The chemical problem at this site on bacterial D-alanine--D-alanine ligase was to satisfy several kinds of surface at once. An exposed strand edge offered backbone hydrogen bonds, while the helices and loops around it mixed hydrophobic side chains with acidic and basic ones. The starting binder was a 69-residue miniprotein that laid its first strand along that edge.

Target sequence: MKKIRVGILFGGRSAEHEVSLQSAQNIIDAIDKDKYDVTLIGIDKQGQWHLNDKSQFLLNSNDPKLIALNKSGKNVMLIPGSPKQQLIHTADQGADAGMDVIFPVLHGSYGEDGTVQGLLKLANIPFVGAGVLGSAVGMDKDVMKRLLRDAGIPIASFKVYYGWEQDNMDFAGAVKELGLPLFVKPANMGSSVGVSKVRNEAEFMAAMKEAFRFDNKVLVEEFVPGREVECAVLGNDSPIASAVGEIIAQQDFYSYEAKYIDENGAVLEIPAKISPAASKEIQDIAIKAFKVLCCEGMARVDCFLTPENGVIVNEINTIPGFTRISMYPKLWEISGIAYSDLIDRLIQLALERHTREQRLQTSYAKT

Starting binder: GYRIFTLSLAAAINFLKAVRRADGDLDGVDDIDDVDEDEVVRALEREGYEVLESEQIGRTFRLLARRRR

All structures and binding effects here were computed, and only experiments could confirm them. Each variant was compared with the template, meaning the best design up to that point.

## Variant 1: position 64

Mutating Leu64 to Phe, in the binder's third strand, gave a variant that outperformed the starting design in silico. Leucine had only grazed target Ile270, Ile325 and Lys330, whereas the ring packed against Ile325 and Lys330. The larger side chain probably filled spare room, since even lysine offers a hydrocarbon stem to pack on. Phe64 entered the template.

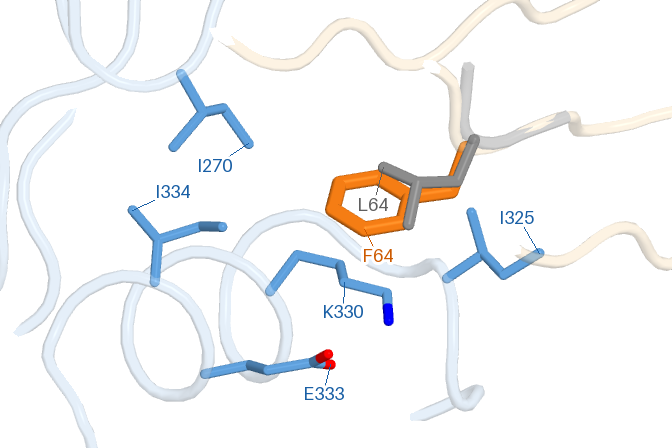
Leu64 to Phe beside target Ile270, Ile325 and Lys330, with the old side chain gray, the new one orange and target residues blue. Throughout, dashed lines are the polar contacts of just the one model drawn; some don't hold up in repeat predictions, and the text doesn't count them.

## Variant 2: position 1

Gly1 to Ser, at the binder's N-terminus, performed on a par with the template in silico. Glycine had lain lightly against target Glu269, Ile270 and Pro271, and serine formed a hydrogen bond to Glu269. A bond at a chain end may gain little over bonding to water. Gly1 stayed.

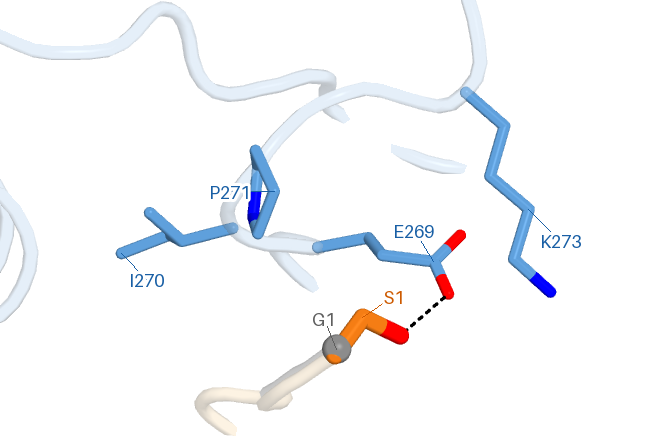
Gly1 to Ser near target Glu269, Ile270 and Pro271.

## Variant 3: position 1 again

With Gly1 to Met, the variant again matched the template in silico. Methionine packed against target Glu269 and Lys273, while binder Ile4 traded target Ile270 for Met327 and binder Arg62 lost its hydrogen bond to target Thr323. Neither polar nor hydrophobic additions had helped the terminus, and glycine was kept.

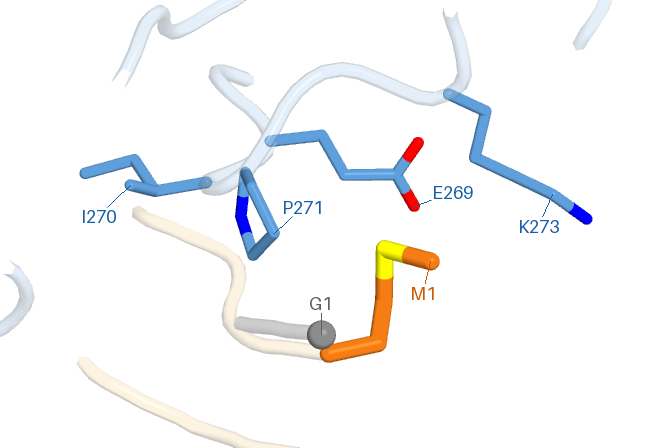
Gly1 to Met near target Glu269 and Lys273.

## Variant 4: positions 2 and 67

Tyr2 to Phe in the first strand, combined with Arg67 to Val in the third, left performance about level in silico. Phenylalanine preserved the backbone hydrogen bond to target Ile270 and the packing on Ile334, suggesting that the tyrosine hydroxyl was dispensable. Neither residue at binder position 67 held a steady contact. The pair was not adopted.

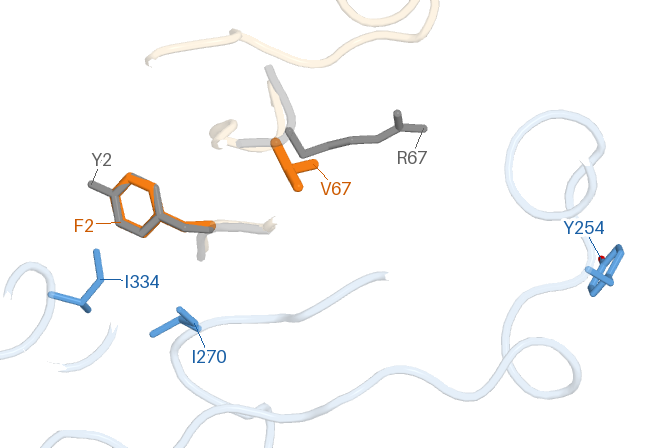
Tyr2 to Phe and Arg67 to Val, with target Tyr254, Ile270 and Ile334.

## Variant 5: positions 8 and 15

A variant carrying Ser8 to Arg, at the end of the first strand, and Phe15 to Ile, in the first helix, tied with the template in silico. Serine's hydrogen bond to target Asp262 gave way to packing and a backbone hydrogen bond with Asn264. Isoleucine packed on target Tyr260, which phenylalanine had only brushed. Gains and losses may have cancelled, and neither mutation was kept.

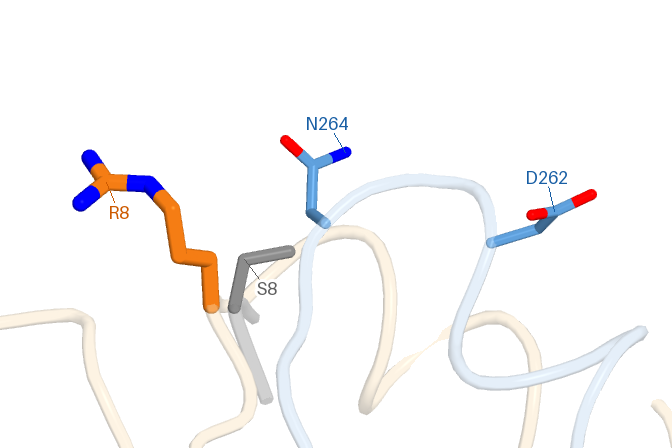
Ser8 to Arg near target Asp262 and Asn264.

## Variant 6: position 62

Changing Arg62 to Gln in the third strand made little difference in silico. Glutamine retained the hydrogen bond to target Thr323 and the packing on Ile325, but not the bond to Ser326. Nearby, binder Glu55 exchanged its own bond to Thr323 for a salt bridge with target Arg324. A positive charge seemed unnecessary at position 62, although Arg62 remained in the template.

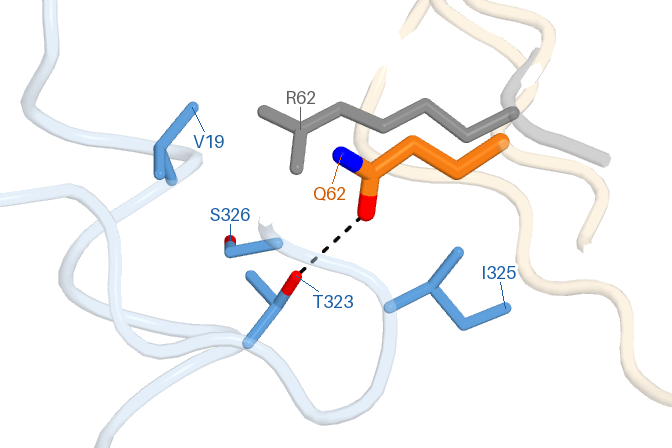
Arg62 to Gln beside target Thr323, Ile325 and Ser326.

## Variant 7: position 4

Ile4 to Phe, in the middle of the first strand, underperformed the template by a wide margin in silico. Isoleucine had nestled among target Leu268, Ile270, Ile325 and Lys330. Phenylalanine kept the backbone bond to Leu268 and still packed on Leu268 and Ile325, but left Ile270 and Lys330 for Ser326. Both side chains are hydrophobic, so shape was the likely problem: a flat ring could not reproduce the fit of a compact, branched chain. Ile4 was retained.

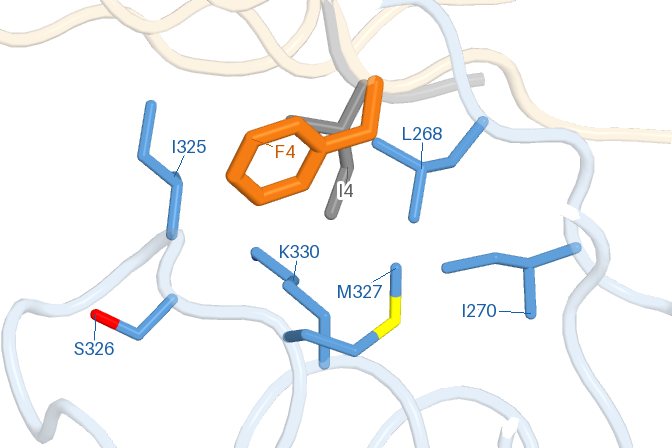
Ile4 to Phe among target Leu268, Ile270, Ile325, Ser326 and Lys330.

## Variant 8: positions 8 and 39

Together, Ser8 to Pro and Glu39 to Asp, the latter in the second helix, outperformed the template in silico. Proline gave up the hydrogen bond to target Asp262 and packed against loop residues Asn264 and Gly265. Neither acid at binder position 39 contacted the target steadily, while binder Arg67 gained a salt bridge to target Glu257. Proline's rigid ring may have suited the end of the strand, but the two mutations were never separated. Both were carried forward.

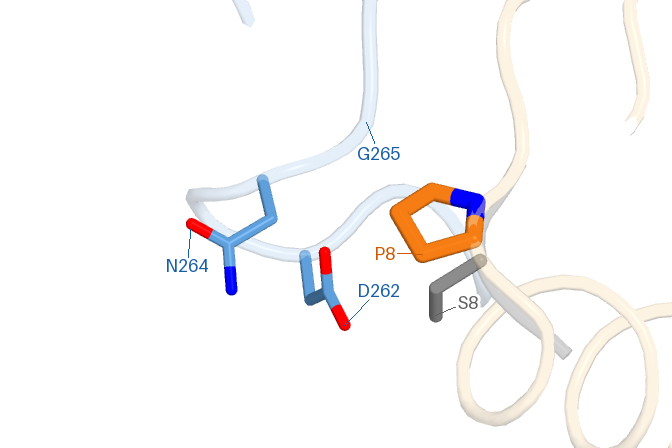
Ser8 to Pro beside target Asp262, Asn264 and Gly265.

## Variant 9: positions 5 and 64

Pairing Phe5 to Trp, in the first strand, with Phe64 to Gln produced a variant that underperformed heavily in silico. Tryptophan packed on target Val267, as phenylalanine had. Glutamine still lay against target Lys330 and added a hydrogen bond to it, but lost Ile325. Putting an amide beside that hydrophobic residue was plausibly costly, though tryptophan's bulk could also have contributed. Both phenylalanines stayed.

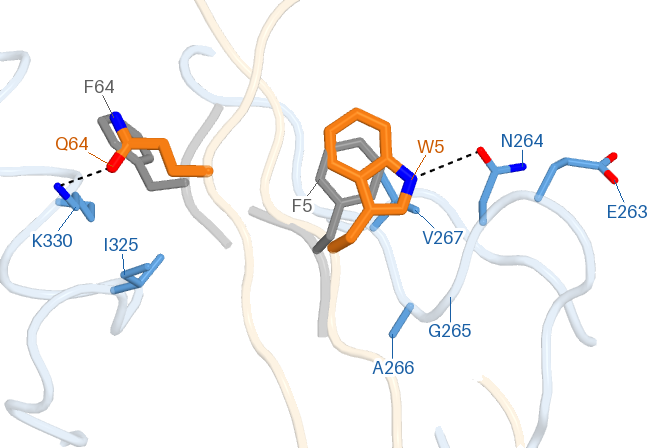
Phe5 to Trp and Phe64 to Gln, with target Val267, Ile325 and Lys330.

## Variant 10: position 67

The single mutation Arg67 to Tyr outperformed the template in silico. Arginine's salt bridge to target Glu257 was replaced by ring packing against the same residue. Binder Arg3 also moved off target Val267 to pack on Tyr256 and hydrogen-bond to its backbone. The benefit may therefore have come partly from this rearranged neighbourhood, and an exposed salt bridge is often worth little in water. Tyr67 joined the template.

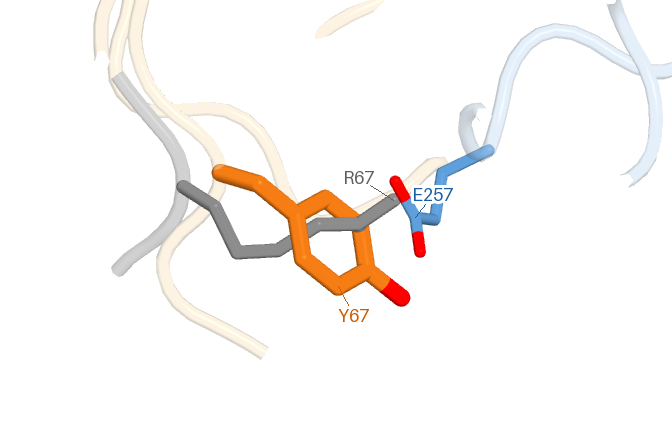
Arg67 to Tyr beside target Glu257.

## Variant 11: position 55

In the second strand, Glu55 to Met underperformed in silico. Glutamate had hydrogen-bonded to target Thr323 and packed on Ile325. Methionine packed along Thr323, Arg324 and Ile325 without that bond, while binder Arg3 lost target Tyr256 and binder Ile4 lost Ile325. Broader packing apparently could not compensate on this partly polar loop, so Glu55 was kept.

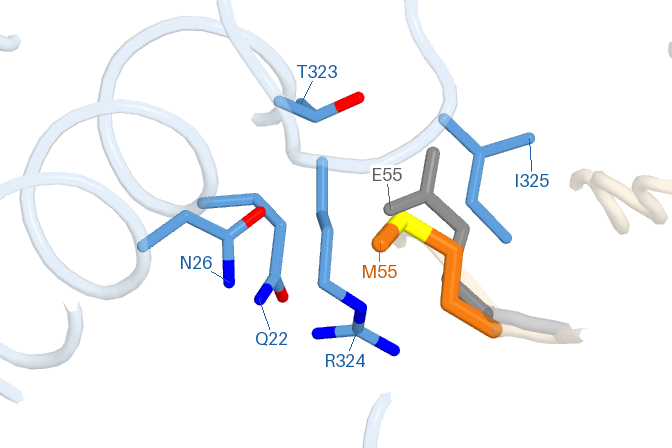
Glu55 to Met against target Thr323, Arg324 and Ile325.

## Variant 12: positions 34 and 67

The template was next given Asp34 to Phe, in a loop, and Tyr67 to Val, and the result underperformed in silico. Aspartate's salt bridge with target Lys65 dwindled to a faint touch from the ring. Valine lost tyrosine's packing on target Glu257 and only skimmed Glu269, while binder Arg3 lost Tyr256 and Glu257. Either mutation could have been responsible, and neither was adopted.

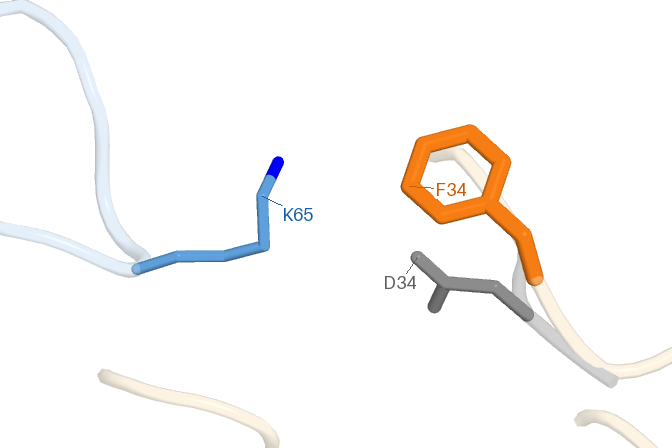
Asp34 to Phe near target Lys65.

## Variant 13: position 8

In silico, Pro8 to Tyr underperformed the template. Both residues packed on target Asn264, so the direct contact did not explain the difference. Elsewhere, binder Ala11 lost Asn264 and binder Arg3 lost target Tyr256. Proline's compactness or backbone restraint may have helped position its neighbours, and it was retained.

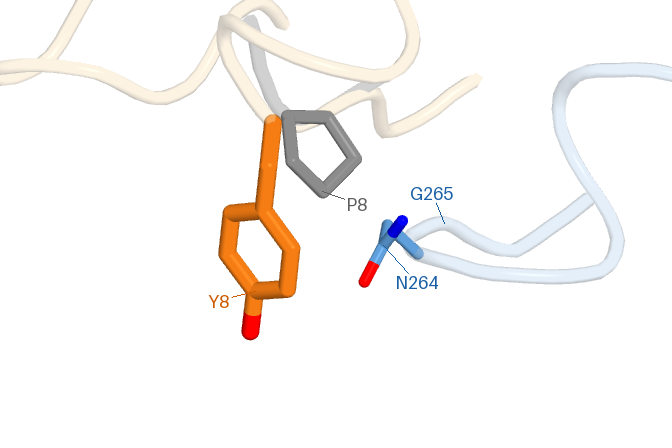
Pro8 to Tyr beside target Asn264 and Gly265.

## Variant 14: position 3

Arg3 to Glu, a charge reversal in the first strand, severely underperformed in silico. Arginine had formed salt bridges with target Glu257 and Glu269 and engaged Tyr256, despite lying near the positive Lys273. The variant could not be placed on the target with confidence, so its contacts were unknown. Repulsion between the new carboxylate and the target's glutamates was a likely cause, and Arg3 stayed.

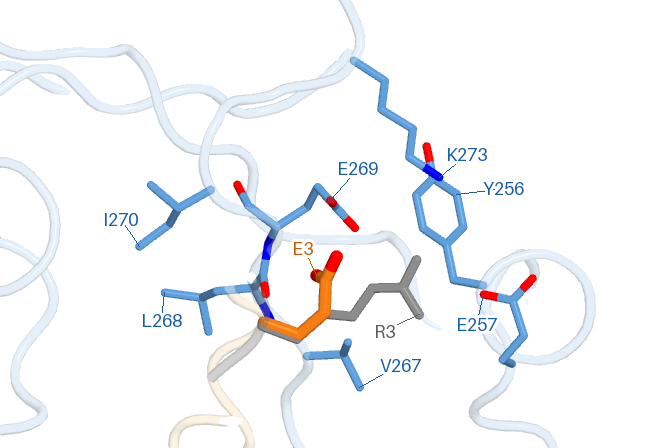
Arg3 to Glu, laid onto the template's pose, near target Tyr256, Glu257, Glu269 and Lys273.

## The resulting design

The best design overall was variant 10, carrying Ser8 to Pro, Glu39 to Asp, Leu64 to Phe and Arg67 to Tyr. It far outperformed the starting binder in silico, and its interface was predicted with confidence.

Final binder: GYRIFTLPLAAAINFLKAVRRADGDLDGVDDIDDVDEDDVVRALEREGYEVLESEQIGRTFRLFARYRR

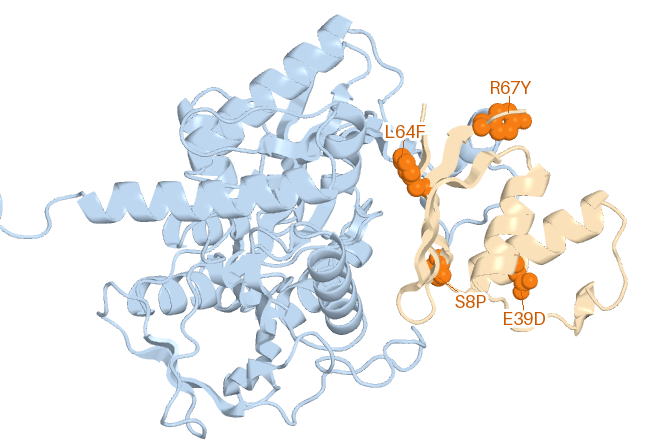
The final complex, with the target pale blue, the binder pale orange and side chains that differ from the start as orange spheres.

## What the predictions favored

The modelled interface rested on strand pairing, with the backbones of binder Tyr2, Ile4 and Thr6 bonded to target Ile270, Leu268 and Ala266. Around target Ile325 and Lys330, the predictions favored a compact, branched hydrophobic side chain at binder position 4 and an aromatic ring at 64. Near target Glu257 and Glu269, they favored arginine at binder position 3 and tyrosine at 67.

At the margins, the preferred design had proline at position 8 against target Asn264, a hydrogen-bonding glutamate at 55 for target Thr323, and aspartate at 34 opposite target Lys65, although that last residue was never tested alone. Binder positions 1, 2 and 62 tolerated the substitutions tried.

The clearest things to avoid were an acid at position 3 and a phenyl ring at 4, followed by methionine at 55 and tyrosine at 8. Tryptophan at 5 with glutamine at 64, and phenylalanine at 34 with valine at 67, were disfavored as pairs.